The target was glucose-1-phosphate adenylyltransferase from Chloroflexota, possibly a single domain of the enzyme. The site was a surface of short strands and loops, with hydrophobic side chains lying beside charged ones.

Target sequence: MQLTNAADLLALNRHYLTTGGDTPQLAPRTVGQHTHLITPLRIEEGTTIGPGCVIGPRVYIERNCRIGADVLIKDAVILRDTVIEDGKQVVGEVVS

Starting nanobody: EVQLVESGGGLVQAGGSLRLSCVASGITLEDDMLAWYRQPPGNERDWVATIYKERPFYADSVKGRFTVSRDNAKNTLYLQMNSLEPEDTATYYCWDDDNRIWGQGTLVTVSS

A model of the two together, with the target as the first chain:
Amino acid sequence: MQLTNAADLLALNRHYLTTGGDTPQLAPRTVGQHTHLITPLRIEEGTTIGPGCVIGPRVYIERNCRIGADVLIKDAVILRDTVIEDGKQVVGEVVS
Amino acid sequence: EVQLVESGGGLVQAGGSLRLSCVASGITLEDDMLAWYRQPPGNERDWVATIYKERPFYADSVKGRFTVSRDNAKNTLYLQMNSLEPEDTATYYCWDDDNRIWGQGTLVTVSS
């Protein structure tokens, strides 16, 4: 697979998370109330997640991201130091 | 055999409404993460809406016009589509994320 676009990164992410098993690799700094984390899922350190979110499945969130309230993230890669505003939906995307 | 079967598509004028249904057999939709996707002619399949734990989420292009819901007793996922626009013309697919199963699709054509 040649990693030249977002579709290639999403395919690689899906493969990596699936072959790594269903155990979450979760290191977020904070997770707000009523947020659902759905495996397979990886969240690196330093990331904060607001309340009321649905995160996963097949999501990789790199370090030091700020995820707002009421966010959906699904089938996605969130690159380091990214801010996702309240009420956003990230589906099938790579966001930086 | 596990199947998802969509219905309710058809030809409708701009500004009109349609309700799509997706009936599951061989599996139970209860608590599954369910979604609608659509594939416009000649384009890739795009995400439309997701429902999880009674929490609906919508693509920006359909927010306020479309409503996703489920009826677990009927093992059915719904998409109510209002204020339809020609850009909504596509084949609509239901998706069960937990079982990773697509439906066969139902065609929606919105004429101006």
């Amino acid at each position: 697979m040649q990693l030249t676009n977002a579709a290639d990164l999403l395919a690689l992410n899906r493969h990596y998370l699936t072959t790594g098993g269903d155990t979450p690799q979760l290191a977020p700094r904070t997770v707000g109330q009523h947020t659902h984390l759905i495996t397979p899922l990886r969240i690196e350190e330093g990331t904060t997640i607001g309340p009321g979110c649905v995160i996963g499945p097949r999501v990789y969130i790199e370090r030091n991201c700020r995820i707002g309230a009421d966010v959906l993230i699904k089938d996605a890669v969130i690159l380091r130091d990214t801010v996702i505003e309240d009420g956003k939906q990230v589906v099938g995307e790579v966001v930086s | 055999e596990v199947q998802l079967v969509e219905s309710g598509g058809g030809l409708v004028q701009a500004g009109g409404s349609l309700r799509l249904s997706c009936v599951a057999s061989g599996i139970t939709l209860e608590d599954d993460m369910l979604a609608w996707y659509r594939q416009p002619p000649g384009n890739e399949r795009d995400w439309v809406a997701t429902i999880y734990k009674e929490r609906p989420f919508y693509a920006d292009s359909v927010k306020g016009r479309f409503t996703v819901s489920r009826d677990n007793a009927k093992n059915t996922l719904y998409l109510q589509m209002n204020s339809l626009e020609p850009e909504d013309t596509a084949t609509y697919y239901c998706w069960d994320d937990d079982n990773r199963i697509w439906g066969q699709g139902t065609l929606v054509t919105v004429s101006s």

Residues are numbered sequentially along each chain, not by an antibody scheme. All structures and binding outcomes here were computed, and none was measured. Each trial was compared with the baseline, the best design up to that point.

## Trial 1

D to G at position 97 removed a CDR3 carboxylate that formed salt bridges with target R58 and K74, close to the like-charged D75. The mutation was predicted to impair binding severely. No reliable pose emerged, suggesting that the salt bridges outweighed any repulsion from D75.

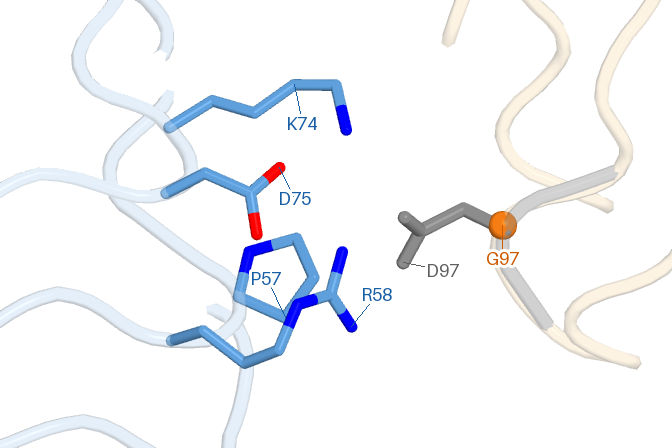
D to G at position 97 near target R58, K74 and D75, overlaid on the baseline pose (old side chain gray, new orange, target blue). In every panel, a dashed line is a polar contact in that particular model; the text follows the consensus of the predictions, so the two can differ.

## Trial 2

M to P at position 33 replaced a CDR1 residue resting against target P57 and K74. Predicted binding was greatly impaired, and the nanobody could not be placed with confidence. Proline lacks methionine's reach and constrains the backbone, either of which might have mattered.

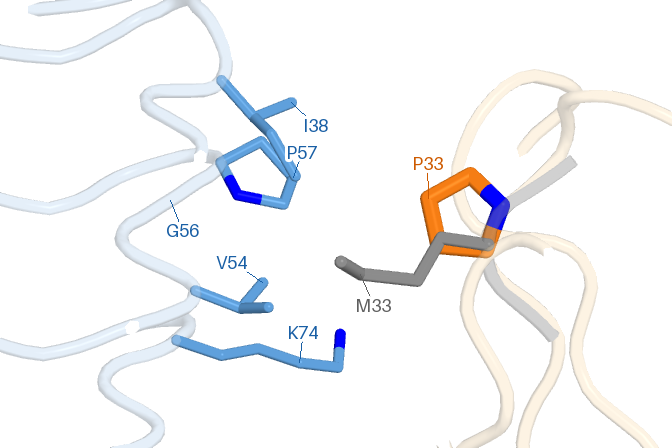
M to P at position 33 near target P57 and K74, overlaid on the baseline pose.

## Trial 3

Two CDR2 mutations were combined: R to A at position 55 and F to L at position 57. R55 had touched target G52 and hydrogen-bonded to its backbone, while F57 had covered V54 and L72. The pair was predicted to impair binding sharply. With no dependable pose, the loss of charge could not be separated from the loss of the ring.

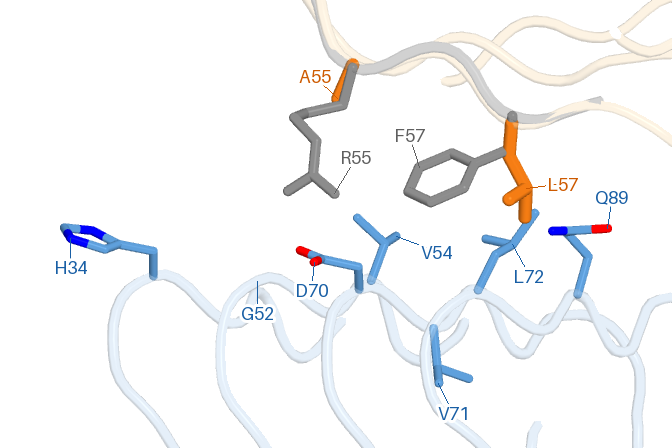
Mutations R to A at 55 and F to L at 57 near target G52, V54 and L72, overlaid on the baseline pose.

## Trial 4

F to I at position 57 changed only the residue covering target V54 and L72. Modelled binding was impaired, and the pose became uncertain. Isoleucine is also hydrophobic, so the patch probably favored the size or flat face of phenylalanine.

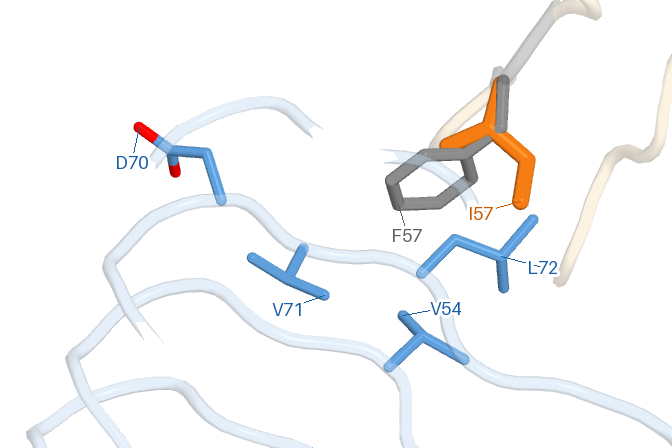
F to I at position 57 near target V54 and L72, overlaid on the baseline pose.

## Trial 5

Y to Q at position 52 replaced a CDR2 ring that lay against target H36, I38 and V54. A large impairment of binding was predicted, with no credible placement. Glutamine presumably offered too little nonpolar surface to cover these residues.

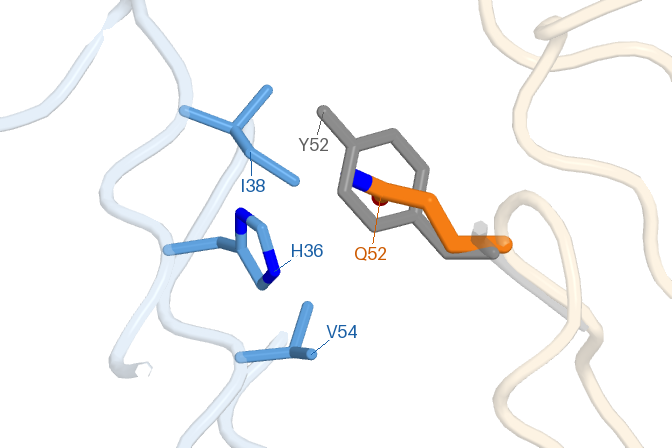
Y to Q at position 52 near target H36, I38 and V54, overlaid on the baseline pose.

## Trial 6

T to P at position 50 was paired with D to S at position 97. Binder T50 had only grazed target L72 and K74, whereas D97 had paired with R58 and K74. Together they were predicted to impair binding. The pose was unresolved, and either the lost charge or proline's backbone constraint could have contributed.

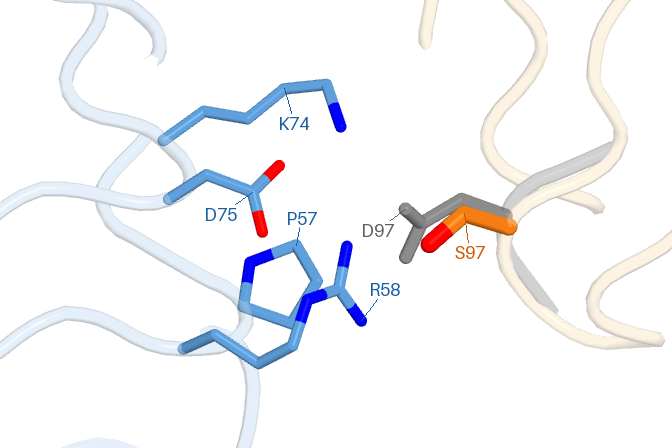
D to S at position 97 near target R58 and K74, overlaid on the baseline pose.

## Trial 7

R to Y at position 55 exchanged the side chain that met the backbone of target G52. This was predicted to impair binding, and no trustworthy pose resulted. A flexible, positive side chain may have suited this spot better than a rigid, neutral ring.

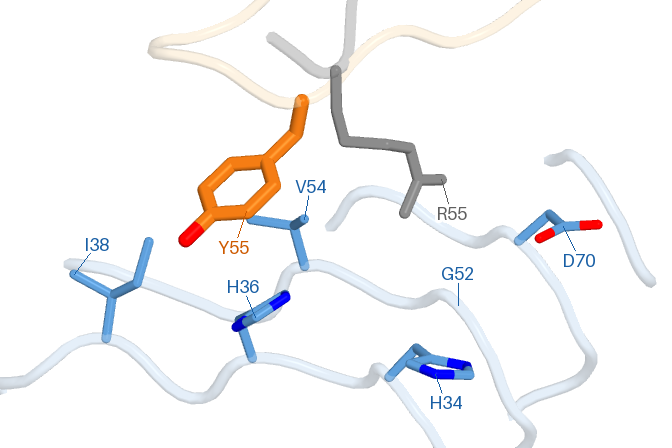
R to Y at position 55, with target G52, V54 and D70.

## Trial 8

Y to V at position 52 accompanied R to A at position 55, altering the contacts with target H36, I38 and V54 and with G52, respectively. Computed binding was heavily impaired. The nanobody had no well-defined position, plausibly because CDR2 had lost both bulk and charge, though neither mutation was isolated.

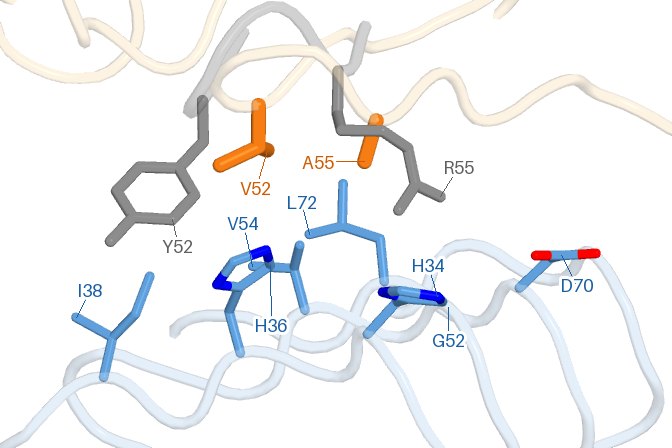
Mutations Y to V at 52 and R to A at 55, with target H36, I38, G52 and V54.

## Trial 9

F to K at position 57 came with Y to N at position 58. Binder F57 had lain on target V54 and L72, and Y58 had merely brushed Q89. The combination was predicted to impair binding strongly and gave no reliable pose. A charge on the hydrophobic patch was a likely cost, but the share due to position 58 was unknown.

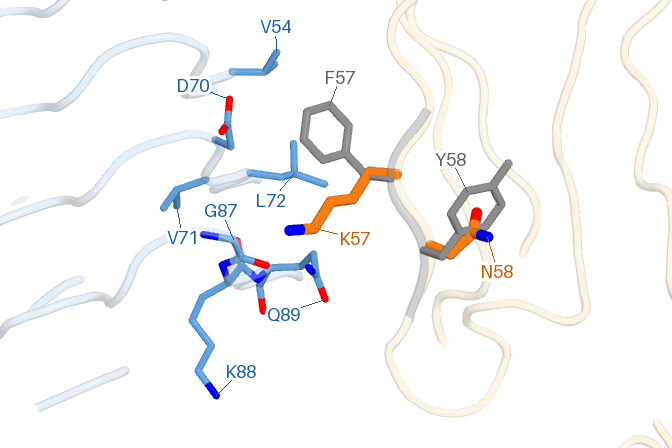
Mutations F to K at 57 and Y to N at 58 near target V54, L72 and Q89, overlaid on the baseline pose.

## Trial 10

F to N at position 57 and D to G at position 97 replaced the ring on target V54 and L72 and the partner of R58 and K74. Predicted binding was severely impaired, with placement again uncertain. The glycine mutation alone had already done as much, so little could be concluded about asparagine.

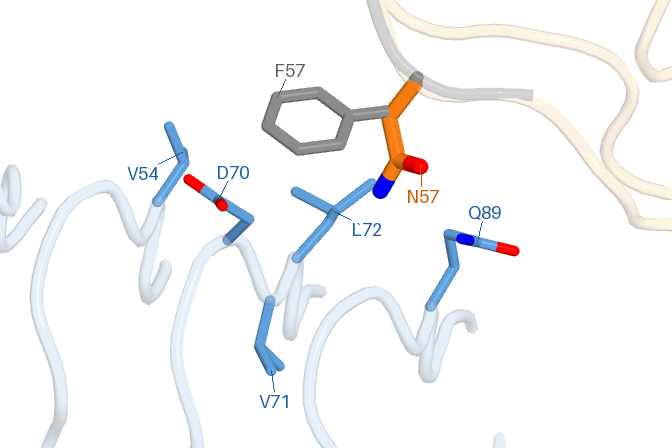
F to N at position 57 near target V54 and L72, overlaid on the baseline pose.

## Trial 11

T to E at position 50 lengthened a CDR2 side chain that scarcely reached target L72 and K74. The mutation was predicted to improve binding greatly and entered the baseline. E50 packed against both residues and formed a salt bridge with K74. That lysine also gained a hydrogen bond from framework Y37, while losing its bridge to binder D97. Glutamate probably supplied both the length to reach the site and the charge to complement it.

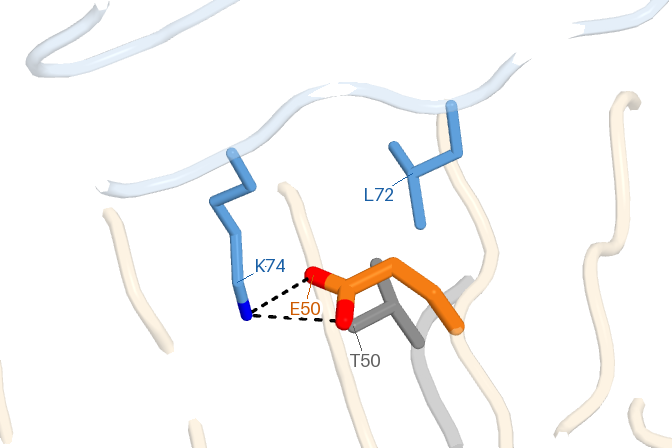
T to E at position 50, with target L72 and K74.

## Trial 12

R to K at position 55 replaced an arginine that, in the updated baseline, formed a salt bridge with target D70 as well as contacting G52. Improved binding was predicted, and K55 was carried forward. Lysine kept the D70 bridge but gave up the packing and hydrogen bond at G52. Charge therefore seemed more important than those contacts, although why lysine surpassed arginine was unclear.

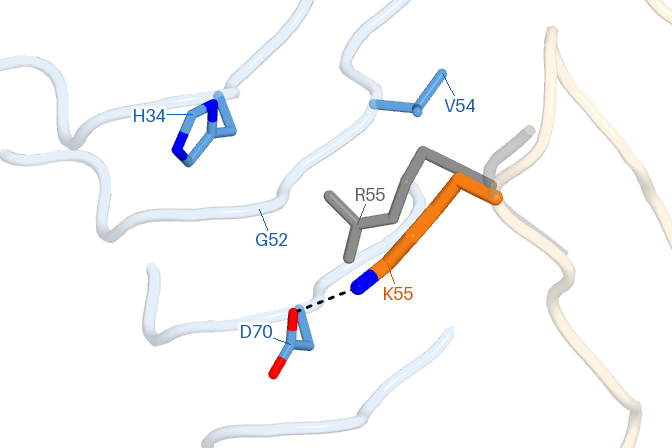
R to K at position 55, with target G52 and D70.

## Trial 13

E to S at position 50 removed the side chain that packed against target L72 and K74 and paired with the latter's charge. It was predicted to impair binding substantially. The nanobody adopted a different pose, with S50 hydrogen-bonded to target H36, suggesting that glutamate had helped fix its orientation.

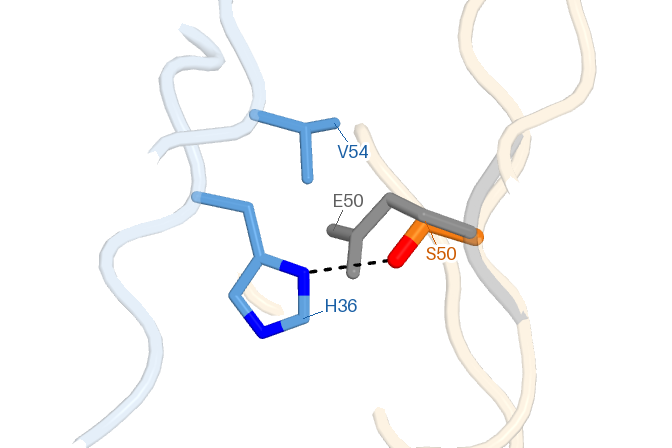
E to S at position 50 near target H36 and V54, with the baseline binder overlaid on the new pose.

## Trial 14

In CDR3, N to Y at position 99 was combined with R to E at position 100. N99 had made no persistent contact, and R100 had sat near the like-charged target R58. The pair was predicted to improve binding, and both joined the baseline.

E100 packed against R58 and formed salt bridges with it and with R14, in a target helix, while Y99 made no lasting contact. Binder M33 gained packing with V54 and G56, and D97 with P57. Turning repulsion into attraction was the likeliest explanation, although neither mutation was tested alone.

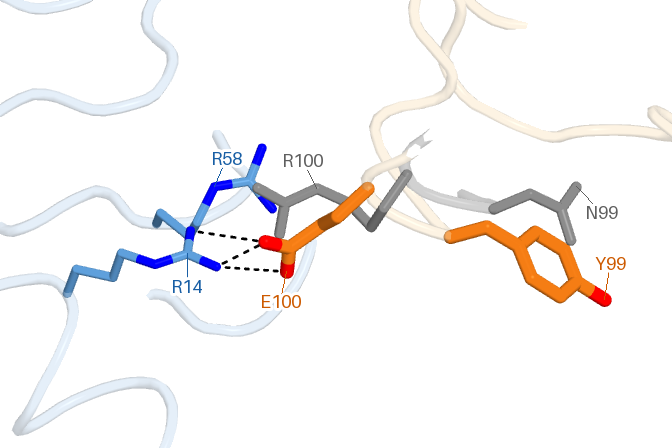
Mutations N to Y at 99 and R to E at 100, with target R14 and R58.

## Trial 15

M to P at position 33 was tried on the new baseline, where methionine touched target V54, G56, P57 and K74. Modelled binding was impaired. P33 packed only against I38, consistent with a side chain too short to span methionine's former partners.

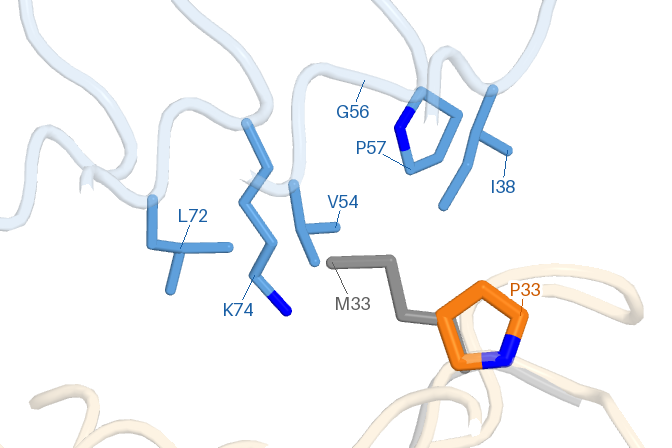
M to P at position 33, with target I38, V54, G56, P57 and K74.

## Trial 16

E to H at position 50 and Y to L at position 52 replaced the residues contacting target L72 and K74 and target H36, I38 and V54, respectively. The prediction was of greatly impaired binding, with no settled pose. Losing the negative charge, the tyrosine ring or both may have been responsible.

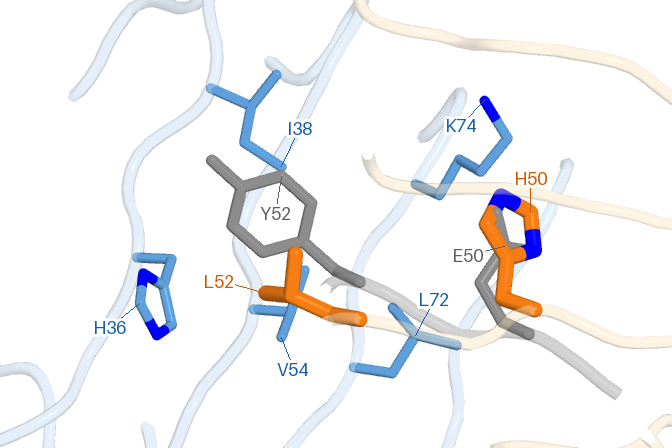
Mutations E to H at 50 and Y to L at 52, with target H36, I38, V54, L72 and K74.

## What the predictions favored

The best design came from trial 14 and carried E50, K55, Y99 and E100. It was predicted to bind far better than the starting nanobody, with a confidently modelled interface.

Final nanobody: EVQLVESGGGLVQAGGSLRLSCVASGITLEDDMLAWYRQPPGNERDWVAEIYKEKPFYADSVKGRFTVSRDNAKNTLYLQMNSLEPEDTATYYCWDDDYEIWGQGTLVTVSS

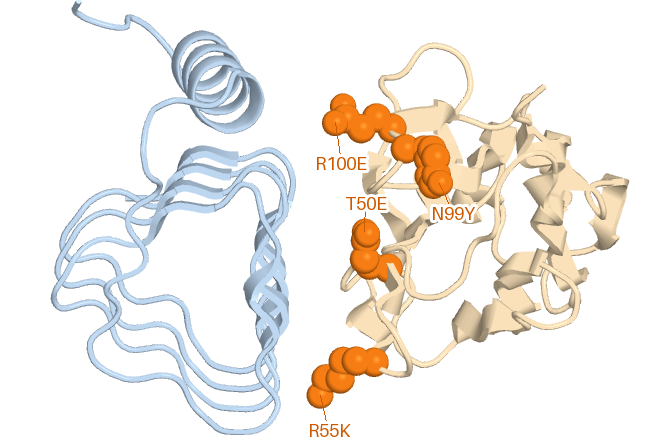
The final complex, with the target pale blue, the binder pale orange and the mutated side chains as orange spheres.

The predictions favored aromatic cover of the target's hydrophobic strands: binder Y52 over H36, I38 and V54, and F57 over V54, V71 and L72. The long, flexible M33 suited the surface around P57. Binder W47 also packed against L72, Q89 and V91, and Y37 and K53 contacted K74 and H36, respectively, but these three were never varied.

Around this core, the predictions favored complementary charges: binder E50 for target K74, D97 for R58 and K74 (both bridged in the final model), E100 for R14 and R58, and K55 for D70. They argued against smaller or polar replacements at binder positions 52 and 57, proline at 33, neutral residues at 50, 55 and 97, and probably a positive charge at 100.